# A helical minibinder for a DUF1840 protein

The target is a DUF1840 domain-containing protein from Uliginosibacterium sp., and the sequence used may represent one domain of it.

Target sequence: MLTTFTSKADADVIMFGDVASQILALLGKDPQDAQGILTLEQLPAALARLQQVAEQNRRESAVTAARVEDDEDERIHAHDTAVNLAQRIVPLQDMLRRALQAQTPVIWRNTGQRNG

The starting design is a minibinder of 67 residues: SDASLRKILRYLLRYKKEVKAAGDAKKAKTLKKDIEHFLEFLEDQGFDRVIKEMREAYRELKAFANA

Here is the predicted structure of the unmutated complex.
């Protein structure tokens, strides 16, 4: 699944797979919807939620890296799959911040969500 | 799909009623901007029924917010 976030104030932000689904759910959206909107009223809470998610991810990634450190193959795999969620959502955080400042909503779309 | 667009429509129309009932002109102006951008998205996809309902909601909020 590929999720594209669009704002008049910014370039598109693209997210993939389970990360995109998790973020949509955390923002109170249904990842199964083909598209949706983050309204101006929803943007402050959405931005705050992303900041919380990024902070928790930074803490969890540090713990995971420490635990996997003594297994080279597992450490390499864990590092790749845990490519920092906090870093992945920075462009979306910036988009929401700029959208709020510009007073424009964010529309998101899902593509490639078919299983079949 | 049409289902997700209708879900957005229902949400925005419900919120419009709440904003008008509360008499909140500031939220009416921000909701009007939400509807404007959603209309631009809809026009690219040709969903006439949803477009007509959103245009009506836009006009109502514009009049309310400027009153």
């Amino acid at each position: 699944m590929l999720t594209t976030f669009t704002s008049k104030a910014d370039a598109d932000v693209i997210m993939f797979g389970d990360v995109a689904s998790q973020i949509l759910a955390l923002l109170g959206k249904d990842p199964q919807d083909a598209q949706g909107i983050l309204t101006l009223e929803q943007l402050p809470a959405a931005l705050a939620r992303l900041q919380q998610v990024a902070e928790q991810n930074r803490r969890e990634s540090a713990v995971t890296a420490a635990r996997v450190e003594d297994d080279e193959d597992e450490r390499i795999h864990a590092h790749d799959t845990a490519v920092n969620l906090a870093q992945r959502i920075v462009p979306l955080q910036d988009m929401l911040r700029r959208a709020l400042q510009a007073q424009t909503p964010v529309i998101w779309r899902n593509t490639g969500q078919r299983n079949g | 799909s049409d289902a997700s667009l209708r879900k957005i429509l229902r949400y925005l129309l419900r919120y419009k009623k709440e904003v008008k009932a509360a008499g909140d002109a500031k939220k009416a102006k921000t909701l009007k901007k939400d509807i404007e951008h959603f209309l631009e998205f809809l026009e690219d996809q040709g969903f006439d029924r949803v477009i007509k309902e959103m245009r009506e909601a836009y006009r109502e909020l514009k009049a309310f917010a400027n009153a």

The site on the target centers on strand residues Gln35 to Ile37, Ile107 and Arg109. Beside them, Leu40, Glu41 and Gln42 are helical, while loops contribute Lys8, Asp30, Asp33, Ala34, Thr39 and Gln103 to Pro105. The binder meets this surface mainly through its first and second helices.

All structures here are predictions, and each reported effect rests on a computed assessment of the modelled interface rather than a measurement. Every round compares one mutation with the working design, the best found up to that point.

## Round 1: F41D

Phe41, in the binder's second helix, rests against the target's Gln35, Ile107 and Arg109. With aspartate in its place, predicted affinity is far lower, and the complex cannot be modelled reliably. Although a carboxylate could in principle pair with arginine, it probably cannot replace a broad ring lying over the isoleucine and the neighboring side chains.

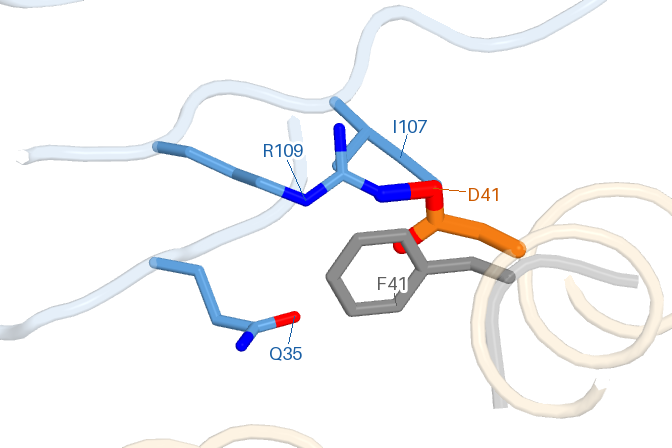
F41D beside target Gln35, Ile107 and Arg109, with the old side chain gray, the new one orange and target residues blue. In every panel, a dashed line is a polar contact in that particular model; a bond that most other predictions lack is treated as absent in the text.

## Round 2: L5F

In the first helix, binder Leu5 leans on target Gln35. Phenylalanine here is computed to be unfavorable and leaves the binding mode uncertain. The rigid ring may fit poorly in a space that accommodates a branched aliphatic chain.

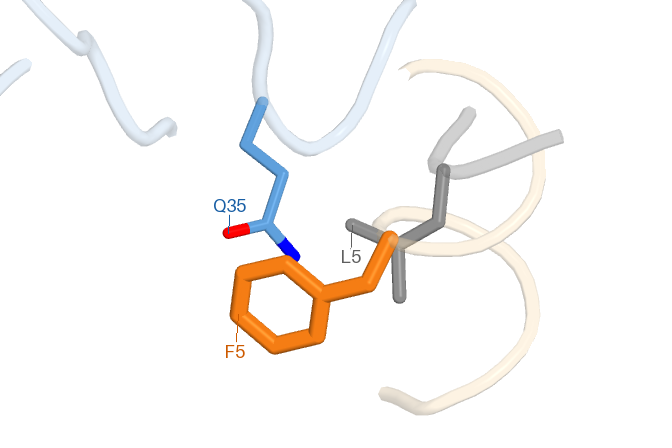
L5F with target Gln35.

## Round 3: L12F

Leu12, also in the binder's first helix, only grazes target Thr39. Changing it to phenylalanine leaves predicted affinity about the same. The ring reaches target Ile37 and Thr39, but binder Tyr11 loses its hydrogen bond to target Gln42, and binder Lys33 its contact with target Gln103. Gains and losses may cancel.

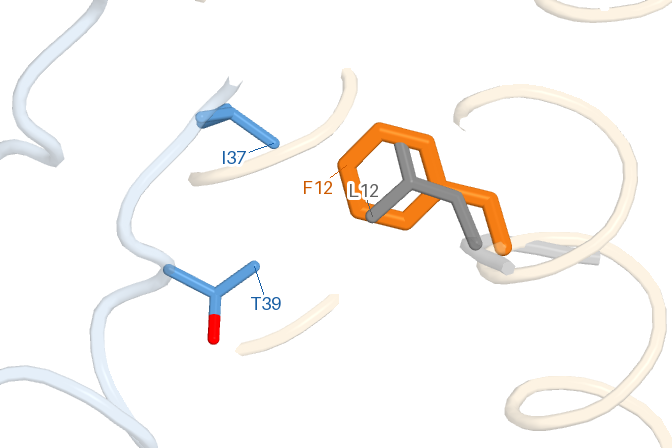
L12F with target Ile37 and Thr39.

## Round 4: Y11W

The binder's first-helix Tyr11 forms a hydrogen bond with target Gln42. Predicted affinity is lower with tryptophan, for which no dependable arrangement emerges. The larger indole has no hydroxyl and probably cannot reproduce the geometry of that bond.

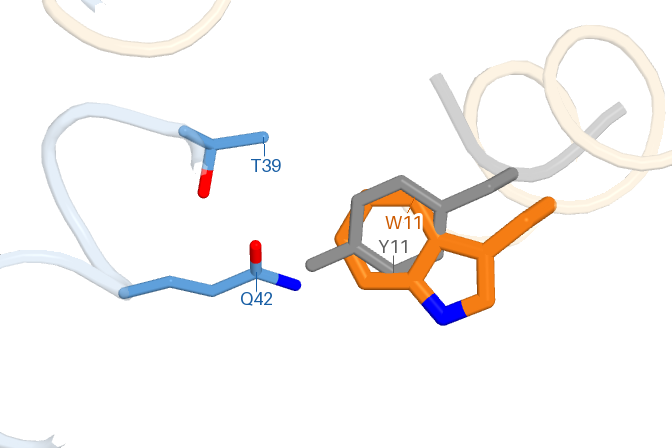
Y11W with target Thr39 and Gln42.

## Round 5: K7T

From the first helix, binder Lys7 makes salt bridges to target Asp30 and Asp33 and lies against the latter. Threonine is computed to be strongly unfavorable, and the binder's placement becomes uncertain. A short, neutral side chain presumably lacks the reach and charge to engage this acidic loop.

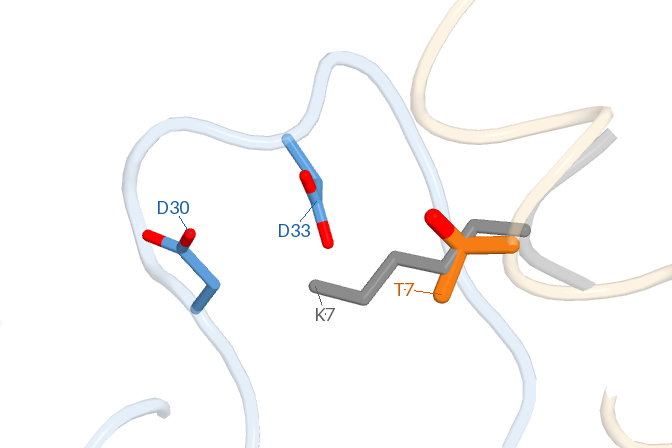
K7T laid onto the earlier design's pose, with target Asp30 and Asp33.

## Round 6: F41L

Leucine now replaces binder Phe41 over the target's Gln35, Ile107 and Arg109. Predicted affinity is much lower, with no trustworthy model of the complex. Since leucine is also nonpolar, hydrophobicity alone seems insufficient; the size and flat face of the ring probably matter.

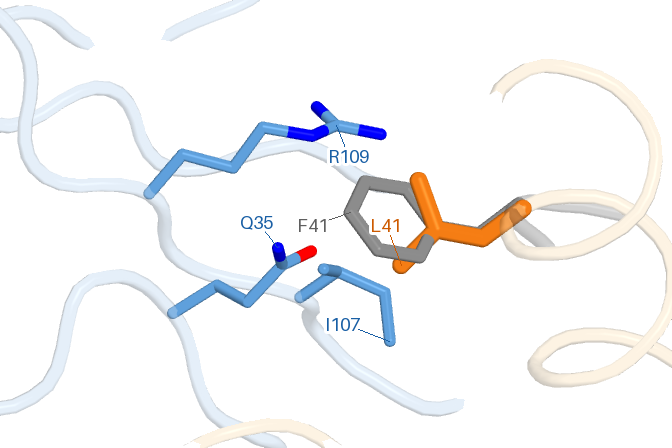
F41L with target Gln35, Ile107 and Arg109.

## Round 7: K32M

Lys32 lies in the binder's second helix and has no persistent contact with the target. Methionine is computed to be favorable, and K32M enters the working design. The new residue also makes no lasting contact, so any explanation is indirect, perhaps an effect on the binder's own fold.

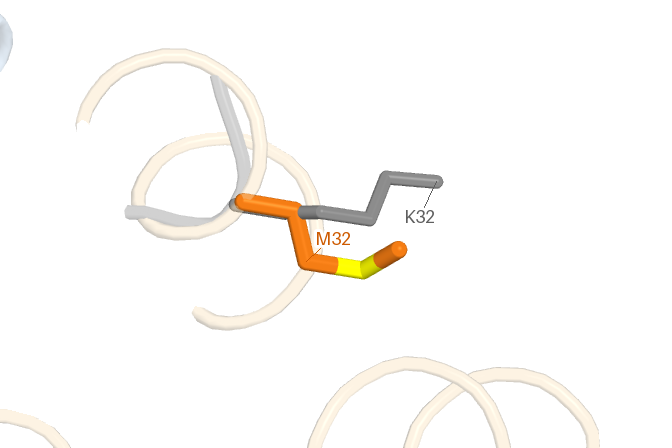
K32M, with no target residue near enough to be drawn.

## Round 8: F47A

Phe47 occupies a binder loop and does not consistently touch the target. When it is trimmed to alanine, predicted affinity is higher, and the mutation is kept. Alanine likewise stays clear of the target, so the contacts do not explain the gain.

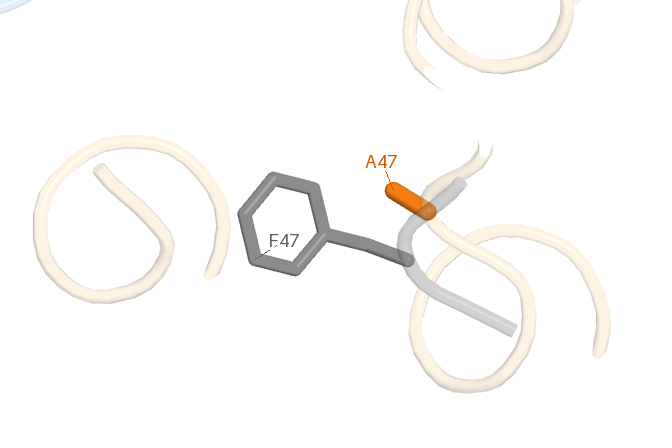
F47A, with no target residue within drawing range.

## Round 9: H37E

His37, in the binder's second helix, sits against target Lys8, Thr104 and Pro105, hydrogen bonding to the threonine. Glutamate proves favorable in the calculation and is carried forward. It gives up the threonine, stays against the lysine and proline, and forms a salt bridge with the lysine. Charge pairing may contribute, but so may simply removing the imidazole ring from this spot.

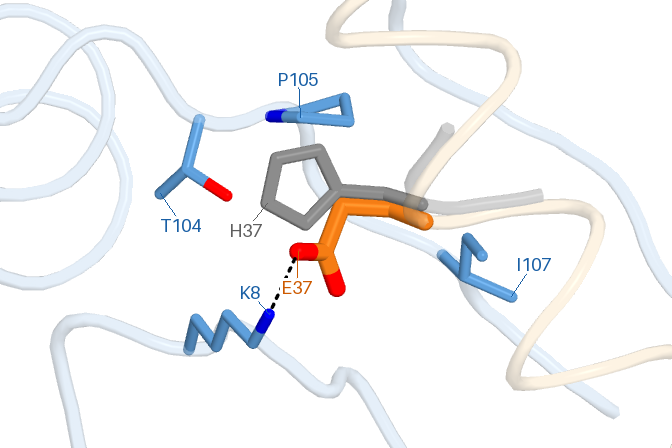
H37E with target Lys8, Thr104, Pro105 and Ile107.

## Round 10: K7N

In the current working design, binder Lys7 lies against target Asp33 and forms a salt bridge with it. Asparagine makes predicted affinity far lower, and no convincing complex is obtained. Its amide can donate hydrogen bonds, but polarity is apparently no substitute for a long, positively charged side chain.

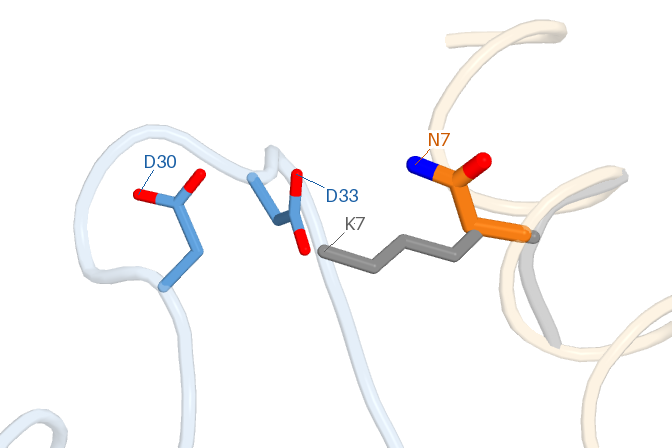
K7N with target Asp30 and Asp33.

## Round 11: Y15R

Binder Tyr15, in the first helix, rests on target Glu41. With arginine, predicted affinity is higher, and Y15R joins the working design. The guanidinium forms a salt bridge with that glutamate, which plausibly suits an acidic partner better than a neutral ring does.

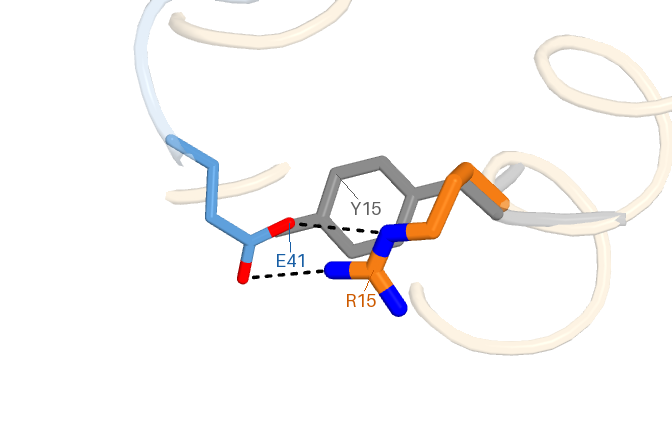
Y15R with target Glu41.

## Round 12: E40L

Binder Glu40, in the second helix, started out paired with target Lys8 but now only brushes it. Leucine is computed to be roughly neutral and is not adopted. It makes no stable contact with the target, suggesting that this position has become peripheral.

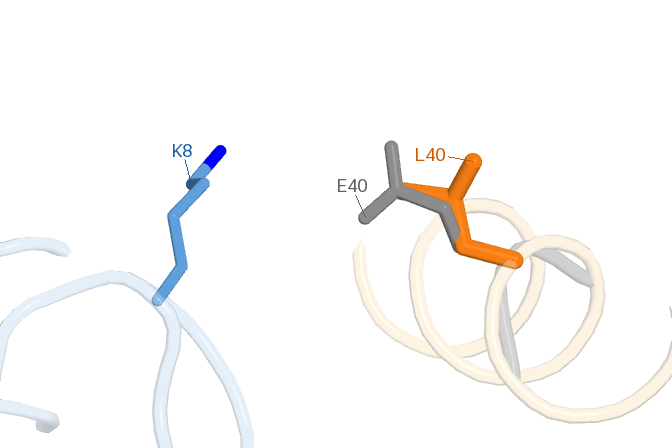
E40L with target Lys8.

## Round 13: K33F

The binder's second-helix Lys33 lies along target Leu40 and Gln103. Substituting phenylalanine has little effect on predicted affinity, so lysine stays. The ring touches the same partners, while binder Asp34 no longer packs against target Leu40. This position seems to supply contact surface, with little need for charge.

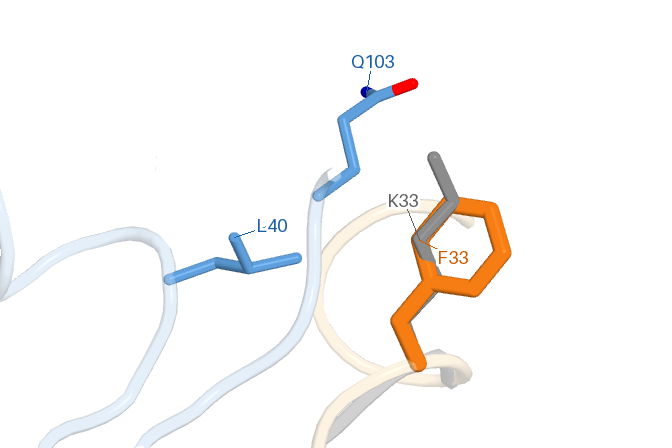
K33F with target Leu40 and Gln103.

## Round 14: D34S

Asp34, next along that binder helix, contacts target Thr39 and Leu40 and hydrogen bonds to the leucine's backbone. Predicted affinity is essentially unchanged with serine, which is not retained. Serine preserves the hydrogen bond and touches target Thr39 and Pro105, though binder Lys33 loses target Gln103. The backbone bond may matter more than the negative charge.

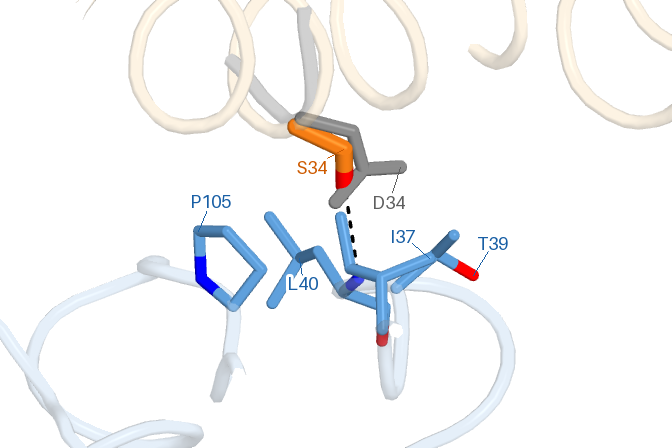
D34S with target Ile37, Thr39, Leu40 and Pro105.

## Round 15: K7M

Methionine replaces binder Lys7, the salt-bridge partner of target Asp33. The mutation is computed to be highly unfavorable, leaving the docking unresolved. Methionine approaches lysine in length and flexibility, so together with threonine and asparagine it points to positive charge as the missing feature.

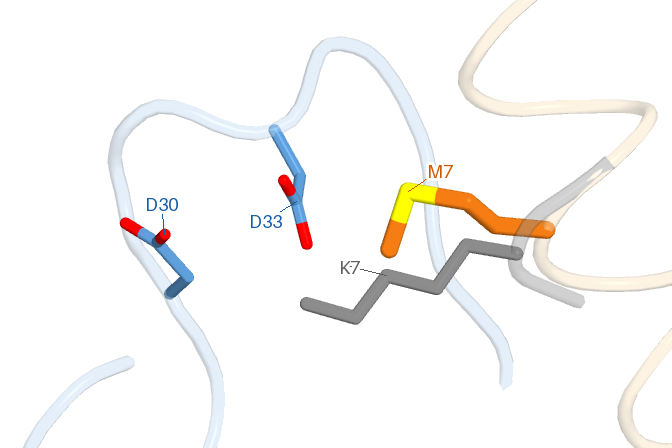
K7M with target Asp30 and Asp33.

## Round 16: E37A

Binder Glu37 touches target Pro105 and Lys8, forming a salt bridge with the latter. With alanine, predicted affinity is about the same, and glutamate remains. Alanine keeps only the proline contact, and binder Tyr11 loses its packing against target Thr39. The salt bridge thus appears dispensable, and the gain in round 9 may owe more to removing histidine.

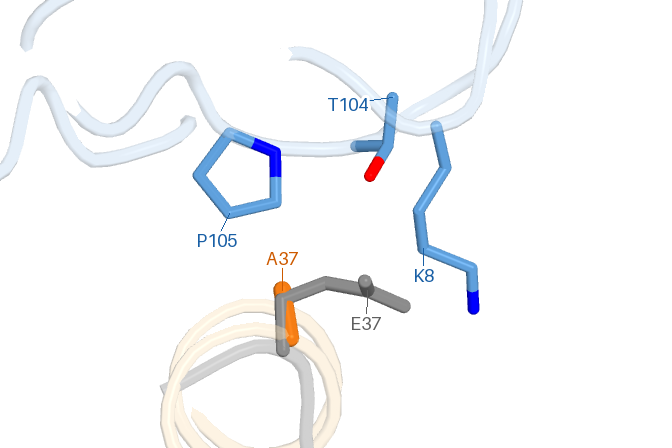
E37A with target Lys8, Thr104 and Pro105.

## What the target wants from a binder

The best design overall carries Y15R+K32M+H37E+F47A. Its interface is modelled with confidence, and its predicted affinity is far higher than that of the starting design.

Final sequence: SDASLRKILRYLLRRKKEVKAAGDAKKAKTLMKDIEEFLEFLEDQGADRVIKEMREAYRELKAFANA

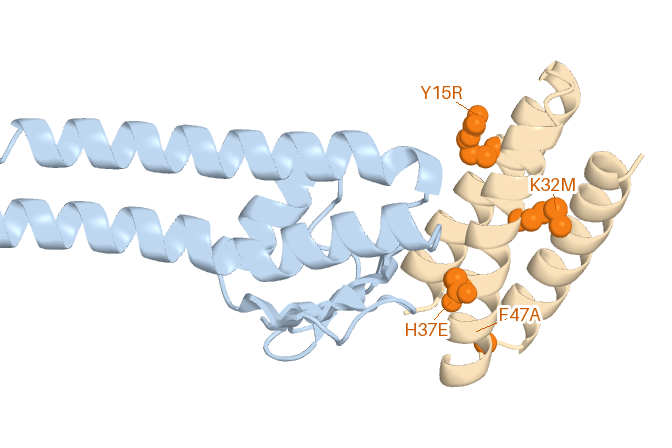
The whole final complex, with the target pale blue, the binder pale orange and the side chains that differ from the start as orange spheres.

The predictions most strongly favor keeping binder Lys7, a positive charge facing target Asp33, and binder Phe41, an aromatic ring over target Gln35, Ile107 and Arg109. They also favor binder Arg15 opposite target Glu41, Tyr11 hydrogen bonded to target Gln42, and Leu5 against target Gln35. Binder Ser1, Ser4 and Ile8 also engage the target's strand at Gln35 to Ile37, and binder Thr30 touches target Leu40, but these positions are untested.

Other binder positions look more permissive. Glutamate or alanine serves at 37, aspartate or serine supplies the backbone hydrogen bond from 34, and positions 12, 33 and 40 tolerate the nonpolar replacements tried. Met32 and Ala47 are favored for reasons the contacts do not reveal. The predictions argue against a neutral residue at binder position 7, a smaller nonaromatic one at 41, histidine at 37, and bulkier side chains at 5 and 11.